Biochemist: The target is a DinB-like domain-containing protein from candidate-phyla bacteria: MNFQERVIQMTSRNMEDLFRSARAVPKDKLEWKPVNNGRSALDQLQECAQAPTWFLSMLETRKPPQFDKDLMEKARAERATWKTIDECENVCRKNSERLFEVIKKFPDKDLDVKIALPFGKGMVMSMADIAMAHYWNTTYHLGQINFIQTLYGDLEMH

The starting design is a 63-residue minibinder: MTKKQRKLVVSPFQYMFGVRMMMPFFTEEEKEETKEMAKLLAKVLKENGLEEEGKAILKEVGL

The predicted pose of the binder on its target:
């Protein structure tokens, strides 16, 4: 199993875990924000559903994402329309299938190609790092959703 | 170990590694959101006898 195949396998398992855990969140907690500047479980699922399109674009172009304000606002407005866990999962699976086709065909020789991300210090990421990003993003949001569950009293490890 | 302690141990672990790997992609707004959630998680961990785990999470997010 090469790097590309292992990334797809690990990310697919993470997506299964994410949506299994998310389905344990009752409807009246789905949009609950634990703190003023915190994010709800639904907001995080919406991001996980859309984020594969961001990583796909970076892999196809070998260029950093566009952080244009208008594009980011349109992206946020689009993902805000996905109001249920089922809808978020359907979108996530569709976008992930497209991402996985790009990863599967990604040349080994290009995995070390690097881009600078537009942060304060200009973080440098390889195409291999970008190929892993959907795995790490779903790991992060799964941890957040598990934490939200503990805050309203759900201590099961779904 | 209790069910609550088990979940509180696993969740911080996932959170800490997820933050470490995703930080290059975070906007300043997302960094602030992450810090606020980390503060709340660290408080809950302290209240449940897991203060060192909470300190580790705060350190990971720069607090």
């Amino acid at each position: 199993m090469n790097f590309q195949e292992r990334v797809i396998q690990m990310t697919s398992r993470n997506m299964e875990d994410l949506f299994r855990s998310a389905r344990a969140v009752p409807k009246d907690k789905l949009e609950w924000k634990p703190v003023n500047n915190g994010r709800s479980a639904l907001d995080q699922l919406q991001e996980c559903a859309q984020a594969p399109t961001w990583f796909l674009s970076m892999l196809e172009t070998r260029k950093p994402p566009q952080f244009d304000k208008d594009l980011m606002e349109k992206a946020r407005a689009e993902r805000a329309t996905w109001k249920t866990i089922d809808e978020c999962e359907n979108v996530c699976r569709k976008n992930s299938e497209r991402l996985f086709e790009v990863i599967k065909k990604f040349p080994d020789k290009d995995l070390d190609v690097k881009i600078a991300l537009p942060f304060g210090k200009g973080m440098v990421m390889s195409m291999a790092d970008i190929a892993m990003a959907h795995y790490w993003n779903t790991t992060y949001h799964l941890g957040q959703i598990n934490f939200i569950q503990t805050l309203y009293g759900d201590l099961e490890m779904h | 170990m209790t069910k609550k302690q088990r979940k509180l141990v696993v969740s911080p672990f996932q959170y800490m590694f997820g933050v470490r790997m995703m930080m290059p992609f975070f906007t300043e707004e997302e960094k602030e959101e992450t810090k606020e959630m980390a503060k709340l998680l660290a408080k809950v961990l302290k209240e449940n006898g897991l203060e060192e785990e909470g300190k580790a999470i705060l350190k990971e997010v720069g607090l």

How does it sit?

Structural biologist: Its first helix runs from target Leu155 and Glu156, past Tyr140 and Trp136, to a hydrophobic patch around Phe55. Its second helix returns alongside, covering target Phe147. The structures and every change in binding we discuss are computed, with no measurement to confirm them.

Biochemist: Binder Thr34, in the second helix, hydrogen-bonds to target Tyr140. Does Thr34Arg strengthen or weaken the complex?

Structural biologist: It is predicted to weaken it. The mutant has no reliable pose, but arginine may be too bulky for this spot.

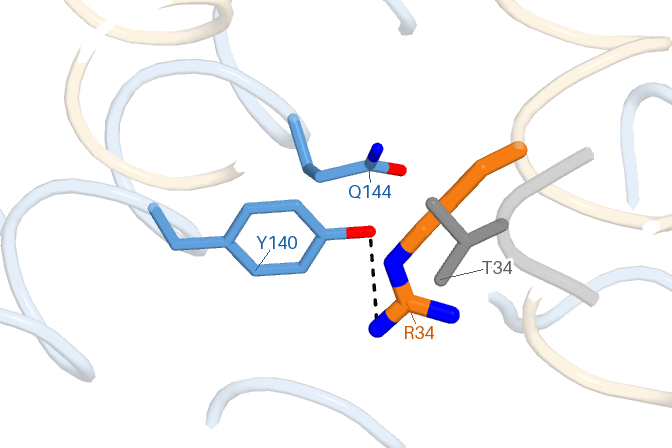
Thr34Arg beside target Tyr140 and Gln144, with the old side chain gray, the new one orange and target residues blue. Each close-up shows one of several predicted models, with close polar atoms joined by dashes; the description keeps to bonds found in a majority of the models.

Biochemist: Binder Phe25 ends the first helix, against target Phe55, Leu117 and Met125. Summarise the consequence of Phe25Met.

Structural biologist: Greatly reduced predicted binding, with no dependable placement. Flexible methionine probably fills this patch less well than a broad, rigid ring.

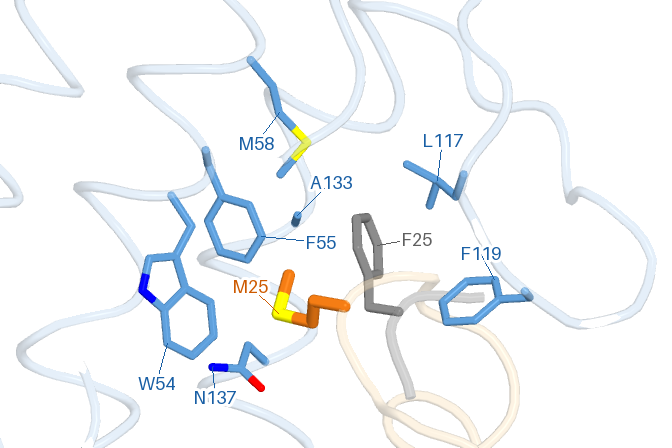
Phe25Met overlaid on the parent's pose, near target Phe55, Met58 and Leu117.

Biochemist: Binder Glu30, in the second helix, lies near the like charge of target Glu47. Would Glu30Asp make a stronger or weaker binder?

Structural biologist: Weaker, by prediction, and its position is uncertain. Aspartate keeps the negative charge and suits helices less well, which may contribute.

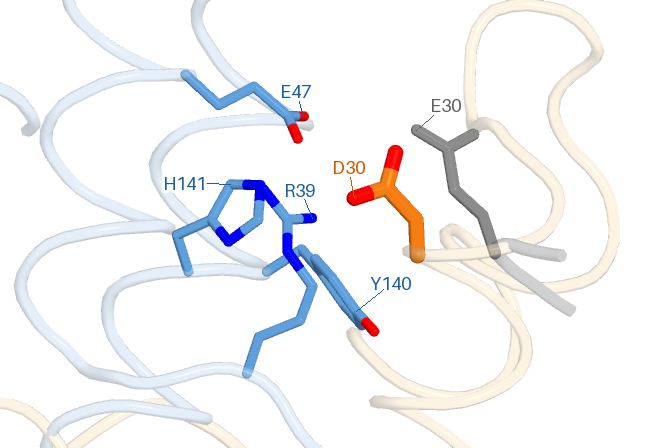
Glu30Asp overlaid on the parent's pose, near target Arg39, Glu47 and Tyr140.

Biochemist: Binder Gly18, in the first helix, grazes target Trp136 and Tyr140. Is Gly18Arg a downgrade from the parent sequence?

Structural biologist: Yes, a large predicted downgrade, without a trustworthy pose. Glycine likely lets the helix lie close to those rings, leaving little room for a big side chain.

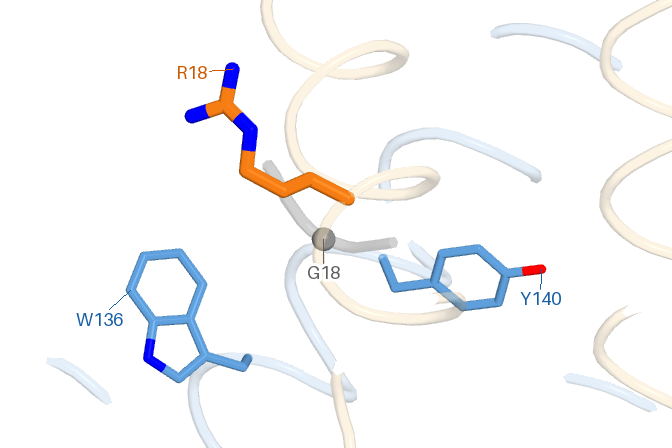
Gly18Arg overlaid on the parent's pose, beside target Trp136 and Tyr140.

Biochemist: Back to binder Phe25, on the patch around target Phe55. What does Phe25Leu do to the complex?

Structural biologist: It weakens it in the prediction, though less than methionine does. No pose is convincing. Leucine may replace only part of the ring's packing, too little for this parent.

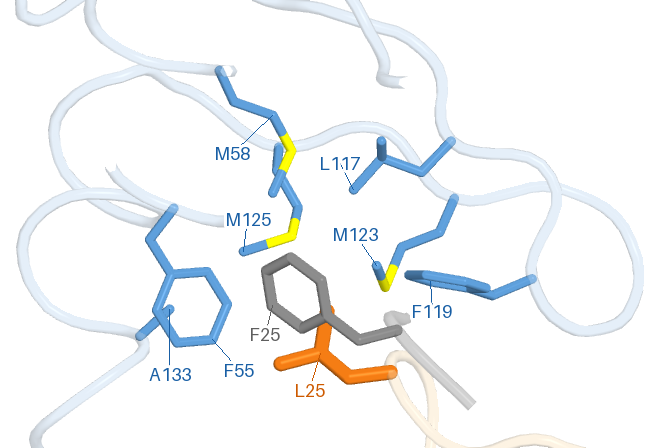
Phe25Leu among target Phe55, Met58, Leu117 and Met125.

Biochemist: Binder Thr27, in the loop between those helices, brushes target Met72. How would you sum up Thr27Arg?

Structural biologist: Essentially unaltered predicted binding. Arginine rests against Met72 but approaches the positive target Arg76, so the effects may cancel. The parent sequence stays.

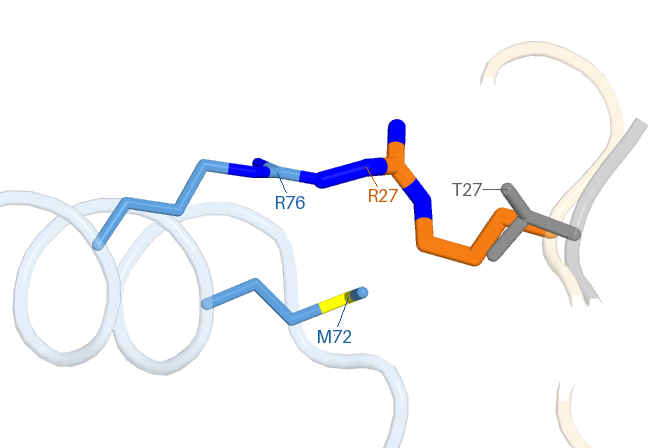
Thr27Arg beside target Met72 and Arg76.

Biochemist: Phe25Gly removes the binder's ring from target Phe55, Leu117 and Met125. Stronger or weaker?

Structural biologist: Much weaker, the prediction says, with no settled pose. Glycine presumably leaves the patch uncovered and may loosen the helix end.

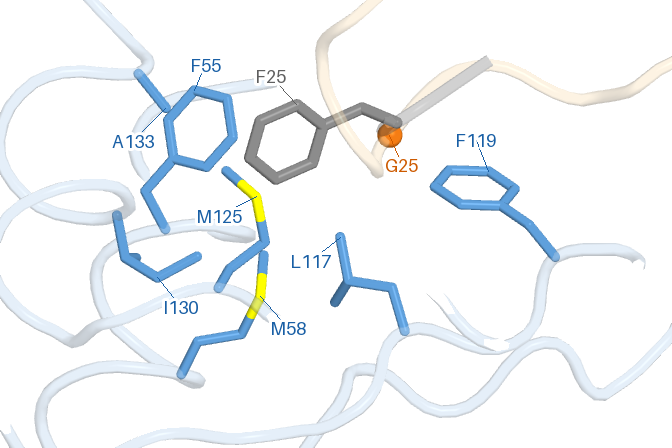
Phe25Gly overlaid on the parent's pose, facing target Phe55, Leu117 and Met125.

Biochemist: Binder Tyr15, in the first helix, lies against target Tyr140 and Gln144. Should Tyr15Phe count as a downgrade?

Structural biologist: No, a large predicted upgrade, and it becomes the parent sequence. The ring keeps both partners, while binder Met22 gains target Ala133, Thr27 gains target Phe119, and Thr34 packs against target Tyr140. Burying the hydroxyl may have been costly, since it had no evident hydrogen-bond partner on the target.

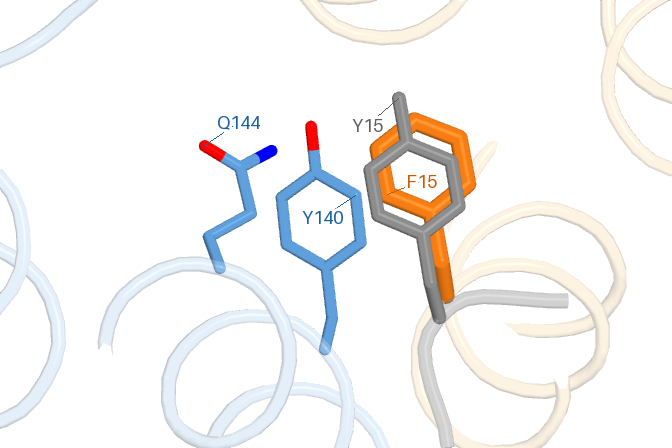
Tyr15Phe against target Tyr140 and Gln144.

Biochemist: Binder Leu40, in the second helix, touches target Pro34, Val35, Phe147 and Leu151. Does Leu40Ile strengthen or weaken the complex?

Structural biologist: It weakens the modelled complex. Isoleucine loses Pro34, and binder Lys3, Leu8 and Phe17 also lose packing. Branching next to the backbone probably fits this site less well.

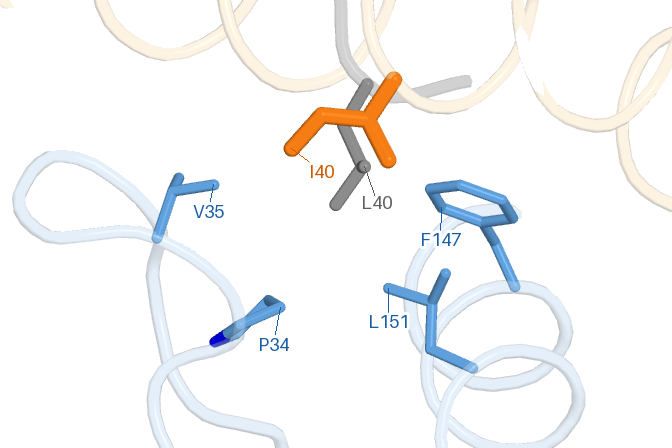
Leu40Ile among target Pro34, Val35, Phe147 and Leu151.

Biochemist: Its neighbour, binder Leu41, rests on target Phe147. What is the consequence of Leu41Met?

Structural biologist: Greatly enhanced predicted binding, so it joins Tyr15Phe in the parent sequence. Methionine keeps Phe147 and reaches target Gln144. Binder Ser11 gains target Asn146 and Phe147, and Met22 gains target Phe55, although Gln14, Phe17 and Thr34 lose some packing. An unbranched chain may let the helices settle better around Phe147.

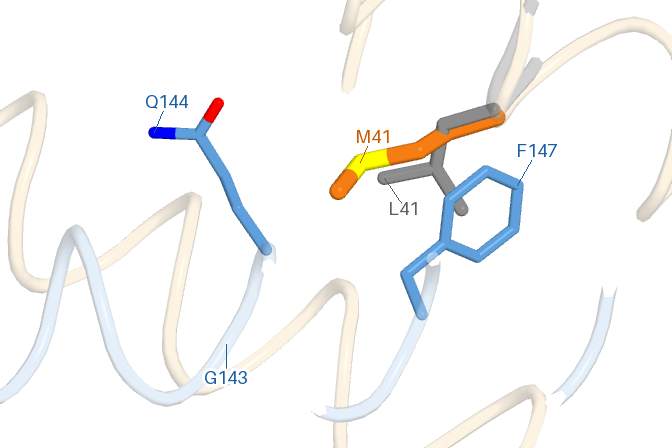
Leu41Met beside target Gly143, Gln144 and Phe147.

Biochemist: In the binder's first helix, Val10 touches target Met157 and Val19 touches target Tyr140. Glu53, in its third, has no lasting contact. Is Val10Arg+Val19Ala+Glu53Leu stronger or weaker?

Structural biologist: Neither; it is predicted to be comparable, and is not kept. Arg10 and Ala19 retain the same partners, Leu53 stays off the interface, and binder Gln14 regains target Thr139. Little changes, though individual effects could offset each other.

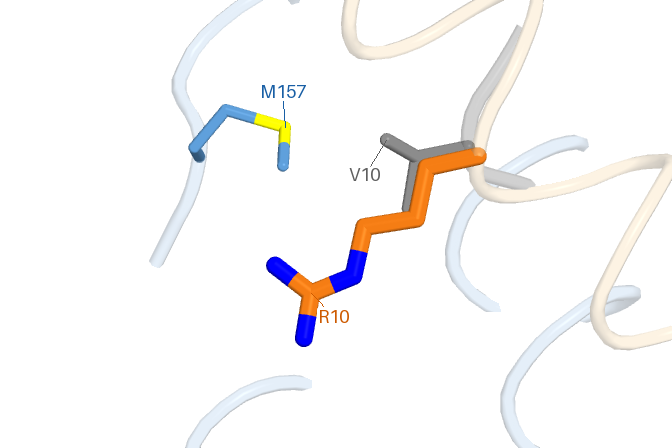
Val10Arg beside target Met157.

Biochemist: Binder Pro12 skims target Phe147, and Gly18 skims target Trp136, Thr139 and Tyr140. Met22, further along that helix, contacts target Phe55, Ala133, Trp136 and Asn137. Is Pro12Phe+Gly18Lys+Met22Gln a downgrade?

Structural biologist: Yes, a severe one in the prediction, and the pose changes. Phe12 lands on target Trp136, Thr139 and Tyr140. Lys18 meets target Met123, whose backbone hydrogen-bonds to Gln22. Added bulk and a polar replacement for methionine could each disrupt the fit.

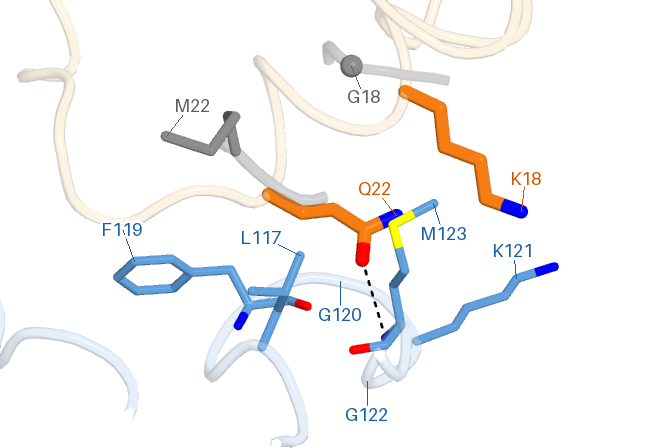
Met22Gln and Gly18Lys near target Phe119 and Met123, with the old binder overlaid on the new pose.

Biochemist: Pro12Phe+Met22Gln+Glu33Gln repeats two of those mutations and changes binder Glu33, which lies against target Arg39. How does the complex respond?

Structural biologist: It is predicted to weaken greatly, again in a different pose. Phe12 meets target Thr139 and Tyr140, Gln22 target Met123, and Gln33 target Asn37 and Arg39. So the pose can shift without Gly18Lys. The shared pair is suspect, but neither is isolated.

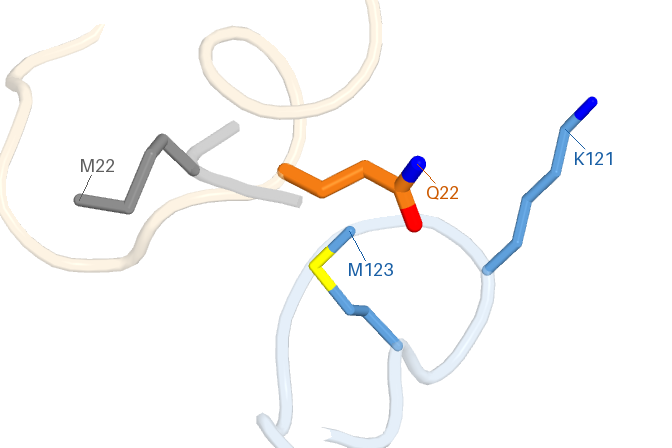
Met22Gln near target Lys121 and Met123, with the old binder overlaid on the new pose.

Biochemist: Binder Gly18 sits by target Trp136 and Tyr140, Glu32 has no regular partner, and Thr34 hydrogen-bonds to Tyr140. Summarise Gly18Phe+Glu32Lys+Thr34Val.

Structural biologist: Sharply reduced predicted binding. Phe18 packs against Tyr140, Val34 only grazes it, and Lys32 brushes target Asn37. Binder Val10, Ser11 and Gln14 lose contacts, as though the ring props the helix away. That would fit Gly18Arg, though the other mutations may contribute.

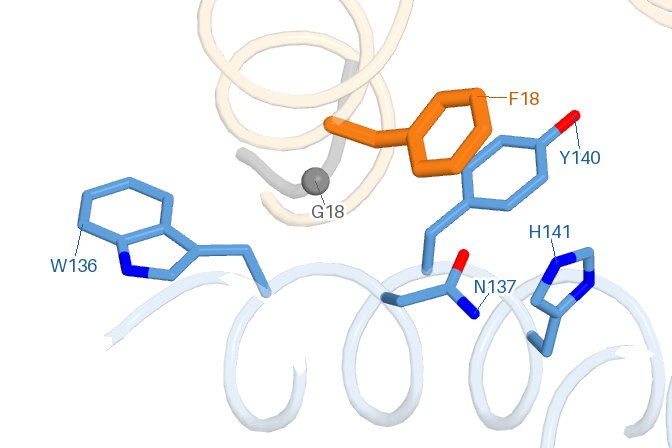
Gly18Phe beside target Trp136, Asn137 and Tyr140.

Biochemist: Binder Phe17, in the first helix, now only grazes target Trp136. Would Phe17Asp bind more strongly or weakly?

Structural biologist: Neither; the prediction is much as before. Aspartate grazes Trp136 too, and binder Pro24 picks up target Leu117. This position seems peripheral enough to accept a charge. The parent sequence stands.

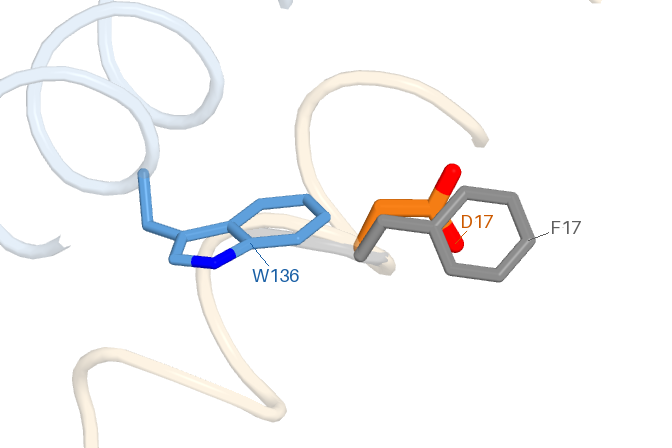
Phe17Asp beside target Trp136.

Biochemist: Near the binder's N-terminus, Lys3 touches target Leu155 and forms a salt bridge with target Glu156. Is Lys3Phe a downgrade?

Structural biologist: No, a predicted lateral move, and it is not adopted. Phenylalanine makes only glancing contact with both. The salt bridge apparently adds little, perhaps because it is exposed to water.

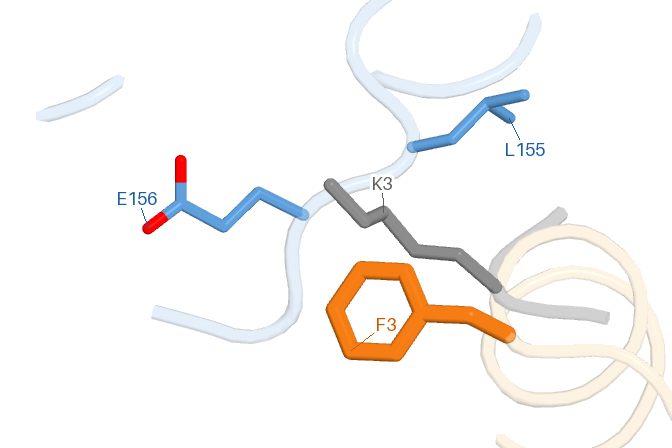
Lys3Phe beside target Leu155 and Glu156.

Biochemist: Binder Phe25 now contacts target Met58, Leu117, Met125, Ile130 and Ala133. Glu33 rests on target Arg39, while Glu32 has no steady partner. Does Phe25Leu+Glu32Asp+Glu33Asp strengthen or weaken the complex?

Structural biologist: It does neither in the prediction, so the parent sequence stays. Leu25 keeps most partners, trading Ala133 for target Pro65. Asp33 holds Arg39, and Asp32 remains free. Phe25Leu alone lowered predicted binding in the starting design, so the improved parent may tolerate it, or the aspartates may compensate.

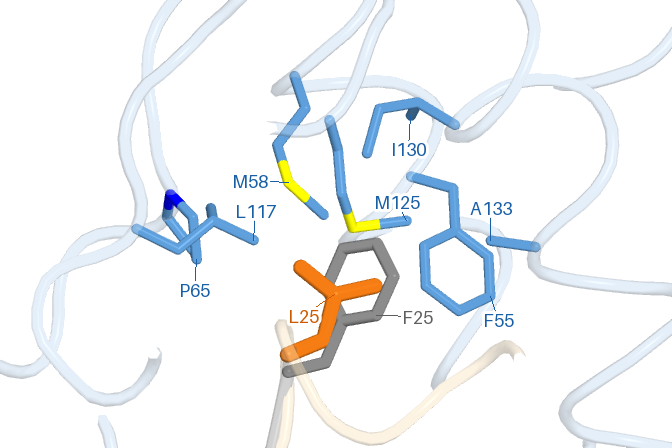
Phe25Leu among target Met58, Pro65, Leu117, Met125 and Ile130.

Biochemist: Binder Phe26, in the loop, touches target Tyr140, Glu33 touches target Arg39, and Leu40 covers target Pro34, Val35, Phe147 and Leu151. What follows from Phe26Leu+Glu33Trp+Leu40Asp?

Structural biologist: Reduced predicted binding. Leu26 only brushes target Phe119 and Tyr140, Trp33 keeps Arg39, and Asp40 loses Pro34 and Leu151. Binder Met22 also slips from target Phe55 and Ala133. A charge in a hydrophobic site is a plausible cause, as is losing the ring at 26.

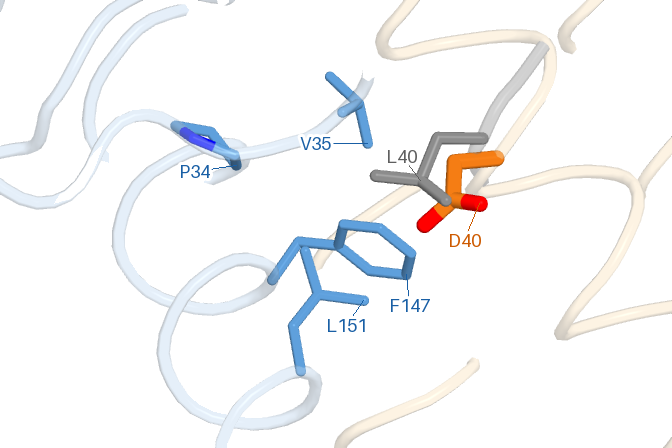
Leu40Asp among target Pro34, Val35, Phe147 and Leu151.

Biochemist: Binder Val10 touches target Met157, Pro12 skims target Phe147, and Thr34 hydrogen-bonds to target Tyr140. Is Val10Arg+Pro12Ala+Thr34Ala stronger or weaker?

Structural biologist: Stronger, as modelled, and all three are carried forward. Arg10 keeps Met157, Ala12 has no lasting contact, and Ala34 just grazes Tyr140, so that hydrogen bond appears dispensable. Binder Ser11 gains a hydrogen bond to the Phe147 backbone and Gln14 regains target Thr139, while Met41 loses target Gln144. Replacing proline may relax the helix, but no single mutation can take the credit.

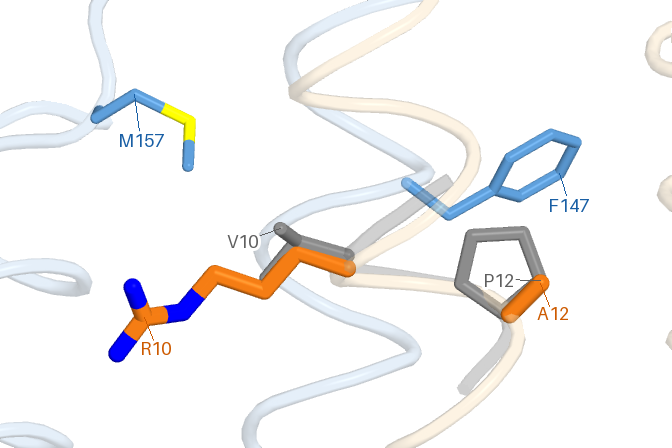
Val10Arg and Pro12Ala near target Phe147 and Met157.

Biochemist: Which design comes out best overall?

Structural biologist: That one, carrying Val10Arg+Pro12Ala+Tyr15Phe+Thr34Ala+Leu41Met. Its interface is confidently modelled, and its predicted binding far exceeds the starting design's. Its sequence is: MTKKQRKLVRSAFQFMFGVRMMMPFFTEEEKEEAKEMAKLMAKVLKENGLEEEGKAILKEVGL

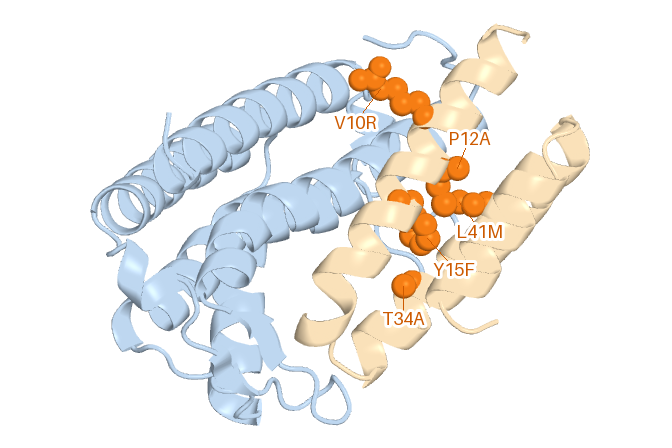
The final complex, with the target pale blue, the binder pale orange and side chains that differ from the start as orange spheres.

Biochemist: What does this target want from a binder?

Structural biologist: The predictions favor well-fitted hydrophobic side chains. The clearest gains come from phenylalanine at binder position 15, against target Tyr140 and Gln144, and methionine at 41, on target Phe147. They favor keeping binder Leu40 beside target Val35 and Phe147, and Phe25 in the patch around target Phe55 and Leu117, where leucine is tolerated only in some contexts. Binder Met22, on target Trp136, also looks worth keeping, though it is never changed alone.

Binder Lys7 and Gln14 supply hydrogen bonds around target Gln149 and Asn146, but no mutant tests them. Positions 3, 17 and 27 seem forgiving.

Near target Tyr140, the predictions favor small binder residues: glycine at 18, and alanine or threonine at 34. They argue against bulk there, against methionine or glycine at 25, aspartate at 30 and isoleucine at 40. On evidence from combinations only, they also discourage aspartate at 40 and pairing phenylalanine at 12 with glutamine at 22.